Substitutions in a nanobody against a secreted protein from Actinomycetes

The target, a secreted protein from Actinomycetes (possibly a single domain of it): MRKVTRLRRLGLVSAAVALGLATTPVAAYADGYDTPRSATVDGAGSTYAAGKAAAEQRARAAVLAVGHDCTPGQYDTFLTYMSPGGGTWVFRSTHQAMCVD

The starting nanobody, numbered sequentially rather than by an antibody scheme: DVQLVESGGGLVQPGGSLRLSCAASGDISSEILLGWYRQAPGKQRELVATIDSKGRTNYADSVKGRFTISRDNAKNTVYLQMNSLRPEDTAVYYCNAVRLDRGGDPSKYWGQGTLVTVSS

Structure prediction before any mutation:
Amino acid sequence: MRKVTRLRRLGLVSAAVALGLATTPVAAYADGYDTPRSATVDGAGSTYAAGKAAAEQRARAAVLAVGHDCTPGQYDTFLTYMSPGGGTWVFRSTHQAMCVD
Amino acid sequence: DVQLVESGGGLVQPGGSLRLSCAASGDISSEILLGWYRQAPGKQRELVATIDSKGRTNYADSVKGRFTISRDNAKNTVYLQMNSLRPEDTAVYYCNAVRLDRGGDPSKYWGQGTLVTVSS
């Protein structure tokens, strides 16, 4: 995210109120993050946490397969299946982000 | 801290219908996944259907279009409506619930099972 100067870097304006303050520049919002992209992907893992992470990582990878530079975006991730022994946890994740074309 | 009791199993002819119920001893509105699994003799327990807290469902391919999972949070009950039953649906059917504890770790709860036999 911070690799491209066009990304909001921290559109941060710090209120510097201490003696000897340093004014932090407002990070510019990056132009060009105007293309919405979305992907829905299943992922699985041997634990609940691993399955959730796998689905989200795969959904992010799918969004990035077309666009190479995207905001962190959002995830809607939910459990769809647990194997009877608890050794496989399957999630579905929808990732949405704004990307540079 | 959730007990699950299945009921509604029995003997039915091919093409018939049954409705299974799974009564929970506690509030099921906070469960992250509720489901039905089945185990035929000599086979591993397999998924039949799941339903999450938002009502999203998932079905095994072998039952799609014939079985419907549902939940009634006011009655703390999960249902499986089974239509167009086939001999290969013969199995012990188990209710399952998954809940996250305060640390985000999953807890899994299983019922004792109810037998469904599809035979002429």
């Amino acid at each position: 995210m911070r690799k491209v100067t066009r990304l909001r870097r921290l559109g941060l304006v710090s209120a510097a109120v201490a003696l000897g303050l340093a004014t932090t520049p407002v990070a510019a919002y990056a132009d060009g993050y105007d293309t919405p992209r979305s992907a829905t992907v299943d992922g699985a893992g041997s634990t609940y946490a691993a399955g959730k992470a796998a689905a989200e990582q795969r959904a992010r990878a799918a969004v990035l397969a077309v666009g190479h530079d995207c905001t962190p975006g959002q995830y809607d991730t939910f459990l769809t299946y647990m194997s009877p022994g608890g050794g496989t946890w399957v999630f579905r994740s929808t990732h949405q982000a704004m990307c540079v074309d | 801290d959730v007990q699950l009791v299945e009921s509604g199993g029995g003997l039915v002819q091919p093409g018939g219908s049954l409705r299974l119920s799974c009564a929970a001893s506690g509030d099921i509105s906070s469960e992250i996944l509720l489901g039905w699994y089945r185990q035929a003799p000599g086979k591993q327990r397999e998924l039949v259907a799941t339903i999450d807290s938002k009502g999203r469902t998932n079905y095994a391919d072998s039952v799609k279009g014939r079985f419907t999972i549902s939940r009634d949070n006011a009655k703390n009950t999960v249902y499986l409506q089974m239509n167009s039953l086939r001999p290969e649906d013969t199995a012990v059917y188990y209710c399952n619930a998954v809940r996250l504890d305060r640390g985000g770790d999953p807890s899994k709860y299983w019922g004792q099972g109810t037998l469904v036999t599809v035979s002429s």

All structures and binding outcomes below were computed rather than measured.

1. N to D at position 96, in the binder's CDR3, was computed to be unfavorable. N96 had only grazed target M82, and the aspartate made no lasting contact. Binder N58 gained a hydrogen bond to target R92, while binder K108 gained one to the backbone of target M82 but left target W89. The new negative charge may have shifted that lysine.

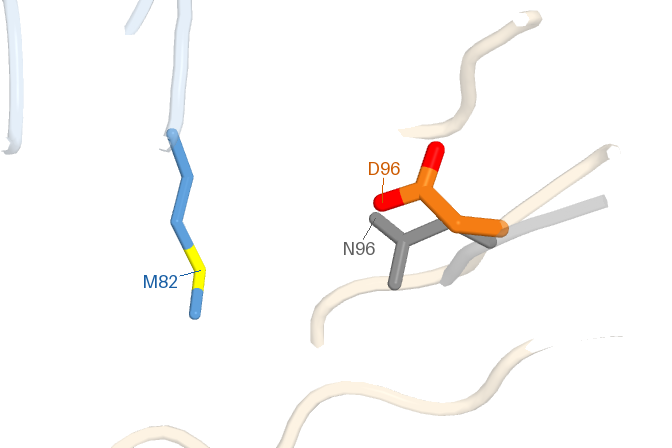
N to D at binder position 96 near target M82, with the old side chain gray, the new one orange and target residues blue. In every panel, a dashed line is a polar contact in that particular model; the discussion ignores those that don't recur across predictions.

2. With P to V at position 106 in CDR3, predicted binding was reduced relative to the starting design. Valine lay against target Y48 and W89 just as proline had, so the contacts did not explain the loss. Proline's ring restricts the backbone and may have helped shape the loop.

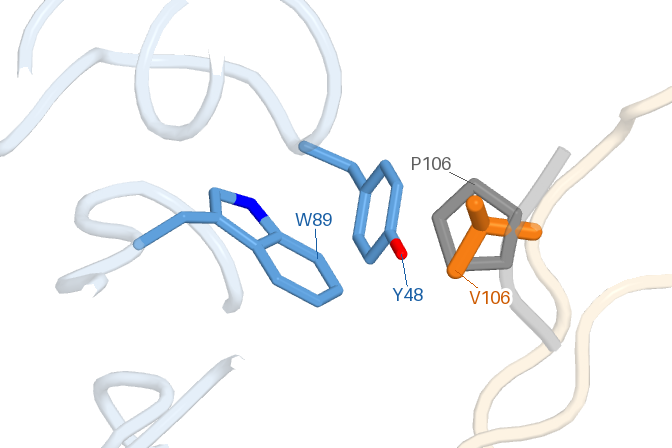
P to V at binder position 106, with target Y48 and W89.

3. T to A at position 50 in CDR2, together with V to N at position 98 in CDR3, made the modelled interface deteriorate sharply. T50 had hydrogen-bonded to the backbone of target T80, and V98 had rested on target W89, but the variant could not be placed reliably. Either losing the hydroxyl or putting a polar amide beside tryptophan could have been responsible.

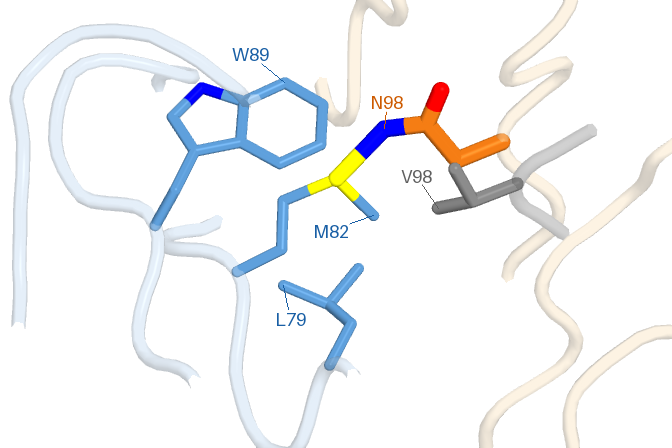
V to N at binder position 98, with target L79, M82 and W89.

4. D to K at position 52 and N to S at position 58, both in CDR2, were computed to be strongly unfavorable as a pair. The original residues had only brushed target F78 and T80, respectively, yet the variant had no dependable binding mode. Such light contacts explained little, though the charge reversal was a possible cause.

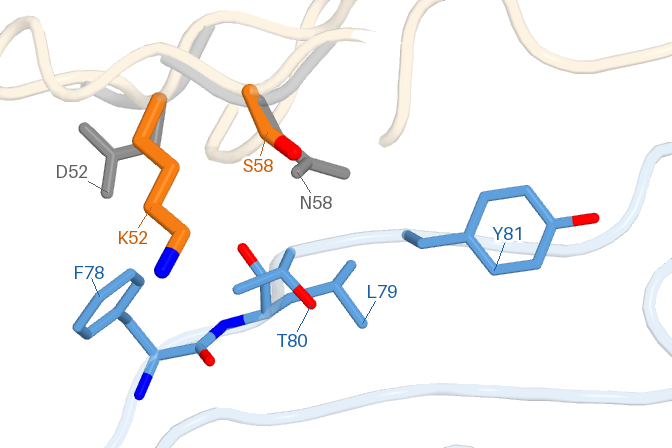
D to K at binder position 52 and N to S at 58, overlaid on the earlier pose beside target F78, L79, T80 and Y81.

5. T to H at position 50 reduced predicted binding. Histidine kept the hydrogen bond to the backbone of target T80 and added packing against that residue. However, binder I32 lost target Y48 and binder K108 lost target W89, suggesting that fitting the ring disturbed other parts of the interface.

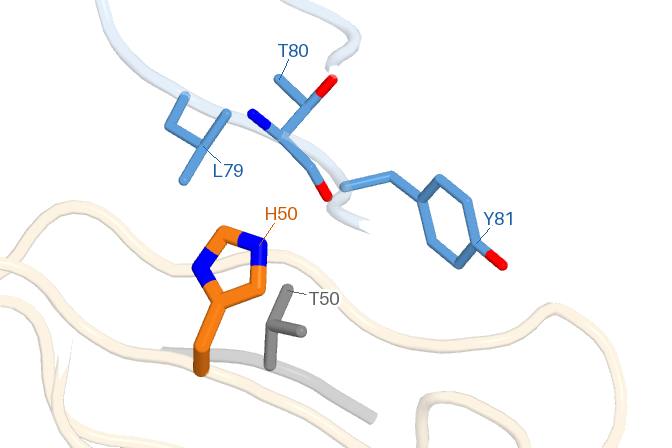
T to H at binder position 50, with target L79, T80 and Y81.

6. After P to S at position 106, predicted binding was greatly reduced. Proline had sat against target Y48 and W89, whereas the serine variant found no convincing position on the target. A small polar residue probably offered neither proline's rigidity nor the nonpolar surface that valine had retained.

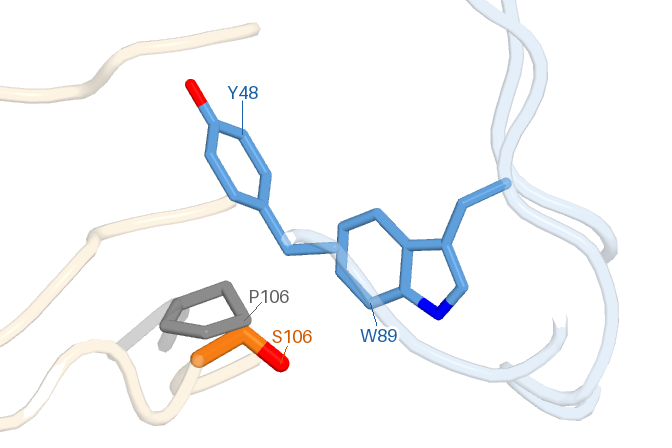
P to S at binder position 106, with target Y48 and W89.

7. V to I at position 98 and S to N at position 107, both in CDR3, improved the modelled interface and were carried forward. Isoleucine kept valine's contact with target W89 and, with one more carbon, also reached target M82. Position 107 had no persistent contact before or after. Fuller hydrophobic packing was the likelier explanation, but neither substitution was tested alone.

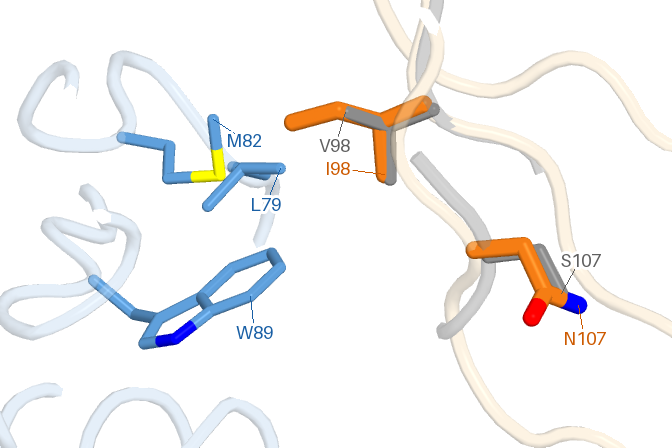
V to I at binder position 98 and S to N at 107, with target L79, M82 and W89.

8. L to F at position 33 in CDR1, with R to K at position 56 in CDR2, was computed to be highly unfavorable against the best design so far. L33 had nestled against target L79 and Y81, while R56 had formed a salt bridge with target D76 and leaned on F78. No reliable complex emerged. Phenylalanine may have been too bulky, or lysine may have been a poor substitute for arginine's flat guanidinium group.

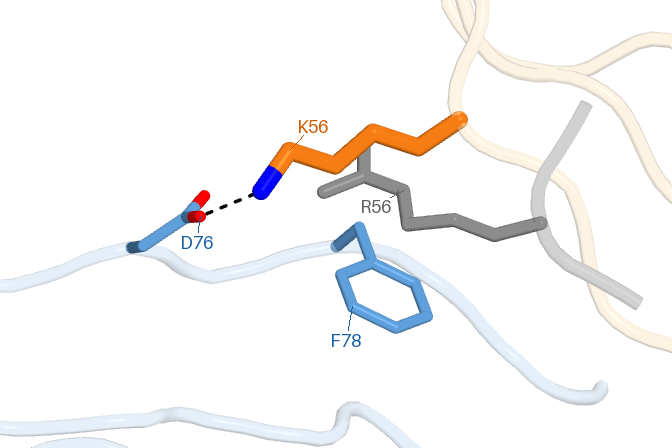
R to K at binder position 56, with target D76 and F78.

9. With L to V at position 100 and P to G at position 106, both in CDR3, the modelled interface deteriorated. V100 still met target Y48, but glycine retained little of proline's contact with target Y48 and W89. Binder K108 also moved from target W89 to G86. Less coverage of the aromatic rings and a looser loop were plausible causes.

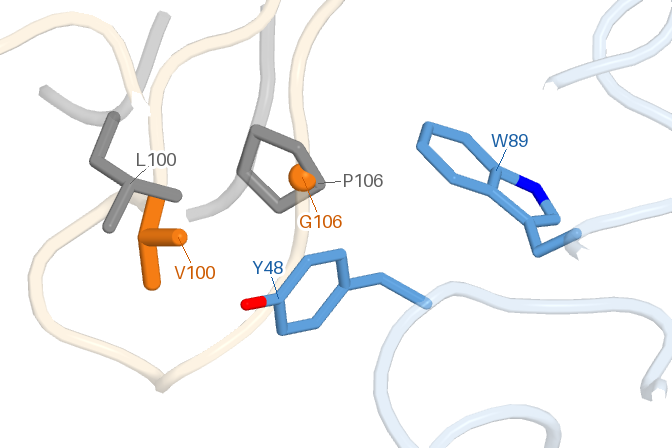
L to V at binder position 100 and P to G at 106, with target Y48 and W89.

10. E to M at position 31 in CDR1 and G to Y at position 103 in CDR3 improved predicted binding, and both were kept. Neither position steadily touched the target before or after, although binder N58 gained a hydrogen bond to the backbone of target T80. The benefit was presumably indirect and could not be assigned to either substitution.

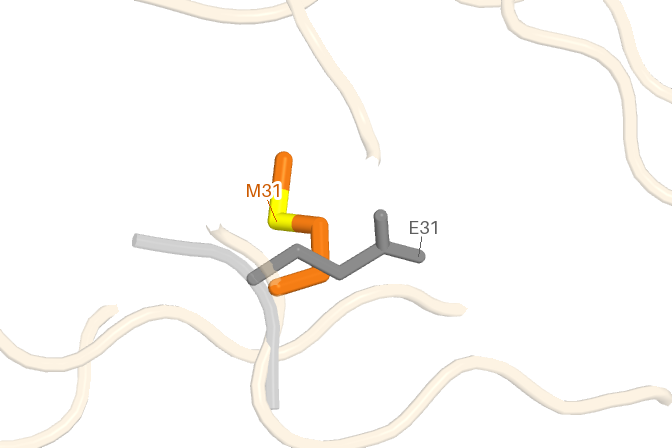
E to M at binder position 31, with no target residue near enough to draw.

11. L to I at position 33 plus T to L at position 50 left predicted binding essentially unchanged, and the pair was not adopted. Isoleucine preserved the contact with target L79. Leucine gave up threonine's hydrogen bond but lay against target T80 and Y81, so nonpolar packing may have compensated.

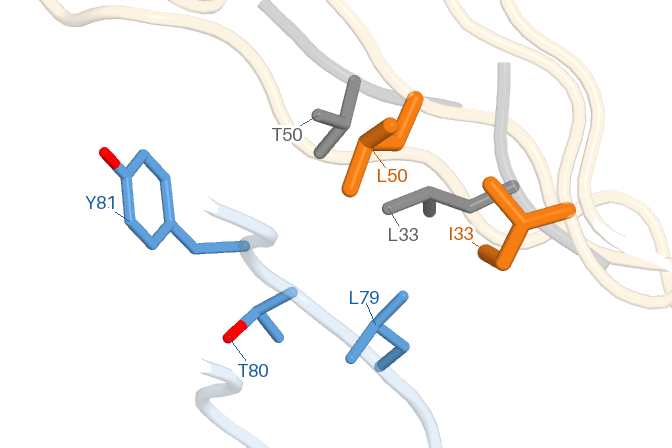
L to I at binder position 33 and T to L at 50, with target L79, T80 and Y81.

12. L to R at position 33 caused a large deterioration in the modelled interface. Leucine had rested against target L79, and with arginine the binder's placement became uncertain. This hydrophobic spot probably could not accommodate a long, charged side chain.

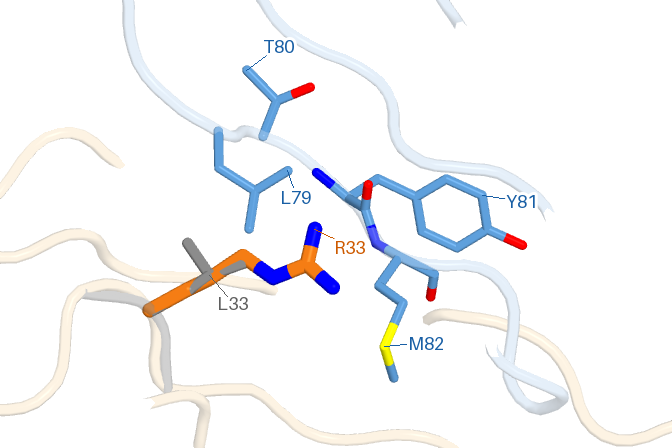
L to R at binder position 33, overlaid on the earlier pose beside target L79, T80, Y81 and M82.

13. D to N at position 52 was computed to be strongly unfavorable. Aspartate had skimmed target F78, and asparagine skimmed both F78 and L79, which did not account for so large an effect. Both variants that replaced D52 fared badly, hinting that its negative charge mattered, perhaps for organizing CDR2.

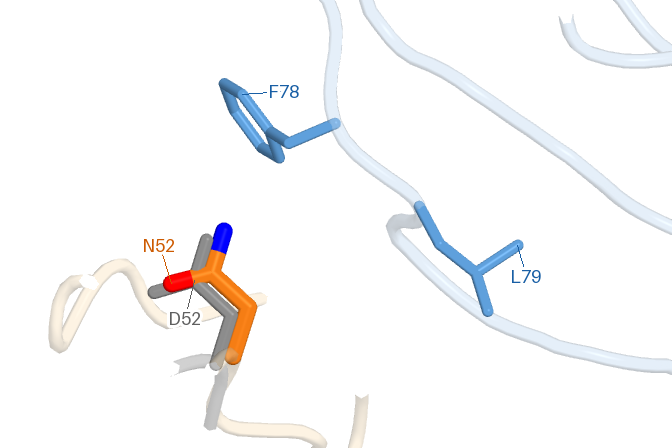
D to N at binder position 52, with target F78 and L79.

14. I to Y at position 32 in CDR1, combined with L to M at position 100, greatly reduced predicted binding. Both positions stayed against target Y48, and the tyrosine added a hydrogen bond to it and a contact with target L79. Binder T50 gained packing against target Y81, while binder N58 lost its hydrogen bond to target T80. The added contacts may have come with a shifted fit, but the size of the loss remained unexplained.

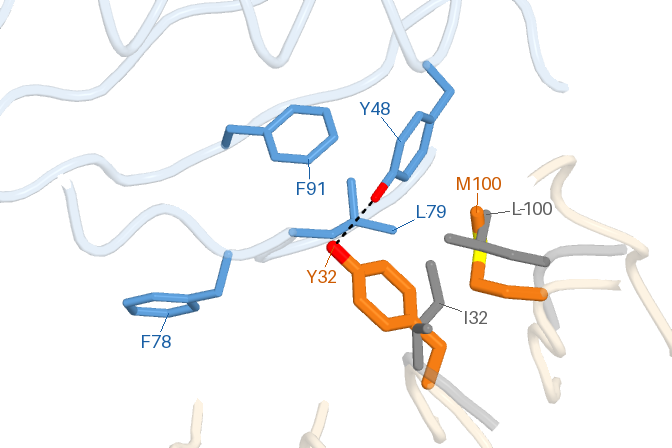
I to Y at binder position 32 and L to M at 100, with target Y48, F78, L79 and F91.

15. With N to Y at position 58, the modelled interface improved, and this variant became the best design so far. Tyrosine exchanged the hydrogen bond to the backbone of target T80 for packing against T80 and Y81. Binder T50 also gained contact with target Y81. A broad aromatic ring apparently suited this stretch of strand better than a small amide.

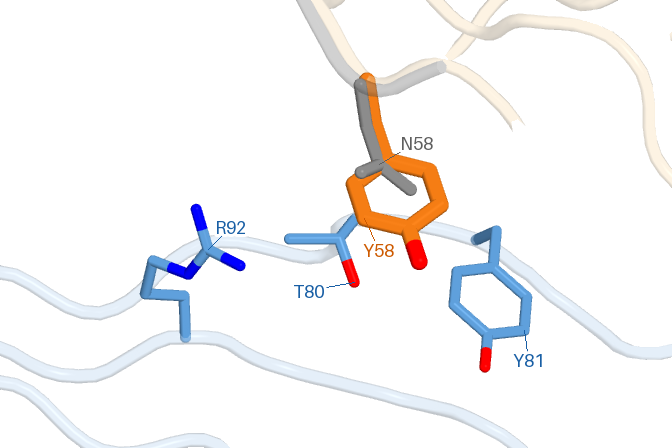
N to Y at binder position 58, with target T80, Y81 and R92.

16. T to P at position 50 and L to M at position 100 together were computed to be very unfavorable. Proline, which cannot donate a hydrogen bond, kept only a faint contact with target T80, and both it and binder Y58 lost target Y81. M100 still lay against target Y48. Disruption of CDR2 seemed likely, although methionine had now appeared in two poor variants and could have contributed.

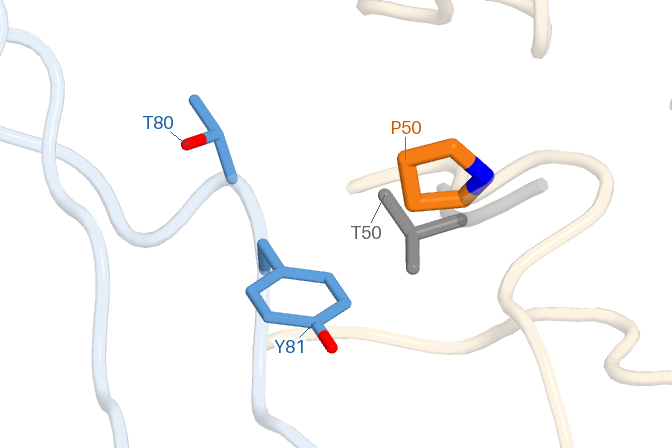
T to P at binder position 50, with target T80 and Y81.

17. Following I to F at position 32 and P to K at position 106, predicted binding fell steeply. I32 had contacted target Y48, and P106 both Y48 and W89, but neither replacement held a contact. Binder L100 lost Y48 as well, suggesting that one or both larger side chains had displaced the loops from that tyrosine.

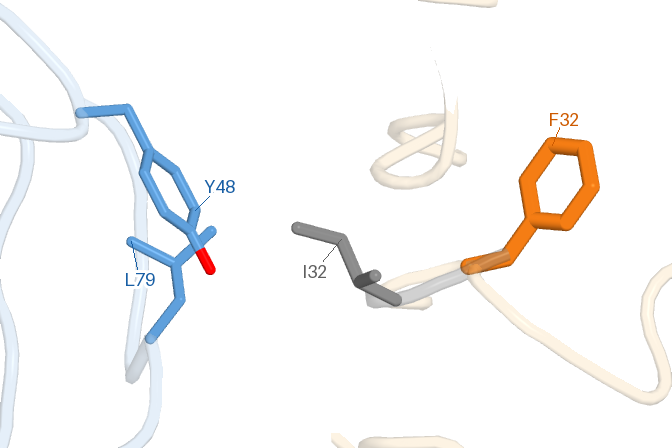
I to F at binder position 32, with target Y48 and L79.

18. G to A at position 104 in CDR3 was computed to be about neutral and was not retained. Both residues made only glancing contact with target Y48, so the added methyl group seemed to be tolerated without contributing much.

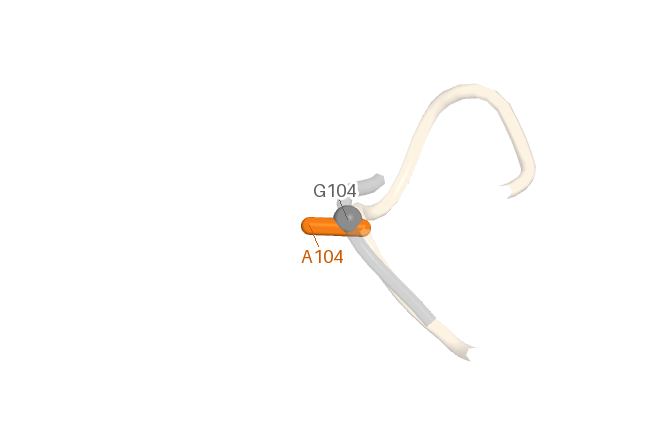
G to A at binder position 104, with no target residue drawn.

The best design overall was variant 15, with a confidently modelled interface and predicted binding greatly improved over the start. It carried E to M at position 31, N to Y at 58, V to I at 98, G to Y at 103 and S to N at 107.

Its sequence: DVQLVESGGGLVQPGGSLRLSCAASGDISSMILLGWYRQAPGKQRELVATIDSKGRTYYADSVKGRFTISRDNAKNTVYLQMNSLRPEDTAVYYCNAIRLDRYGDPNKYWGQGTLVTVSS

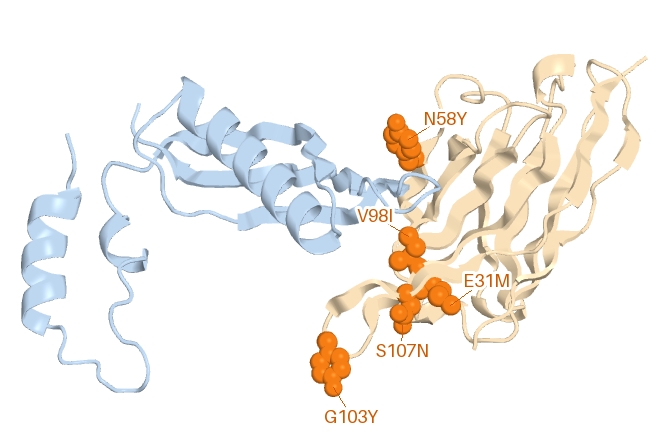
The final complex, with the target pale blue, the binder pale orange and side chains that differ from the start as orange spheres.

Against this target, the predictions favored mostly nonpolar coverage of the F78 to M82 strand, W89 and the helical Y48. Binder I32, L100 and P106 gathered around target Y48, with proline also meeting W89, and every variant that replaced the proline did worse. Binder I98 and K108 covered target M82 and W89. Along the strand, the models favored an aliphatic leucine or isoleucine at binder position 33 against target L79, and tyrosine at 58 against target T80 and Y81. Threonine at binder position 50 supplied a hydrogen bond to the target backbone, though leucine was tolerated in one pair.

The predictions also favored keeping binder R56 for its salt bridge to target D76, and binder D52 despite its slight contact. The framework took part too, although these positions were never varied: Y37, R45 and W110 surrounded target P84, Y37 hydrogen-bonded to the backbone of target M82, and L47 met target Y81. On the binder, the substitutions disfavored on their own were arginine at 33, histidine at 50, asparagine at 52, aspartate at 96, and valine or serine at 106. Aromatic residues at 32 or 33, proline at 50, asparagine at 98 and methionine at 100 also looked best avoided, though that evidence came only from paired substitutions.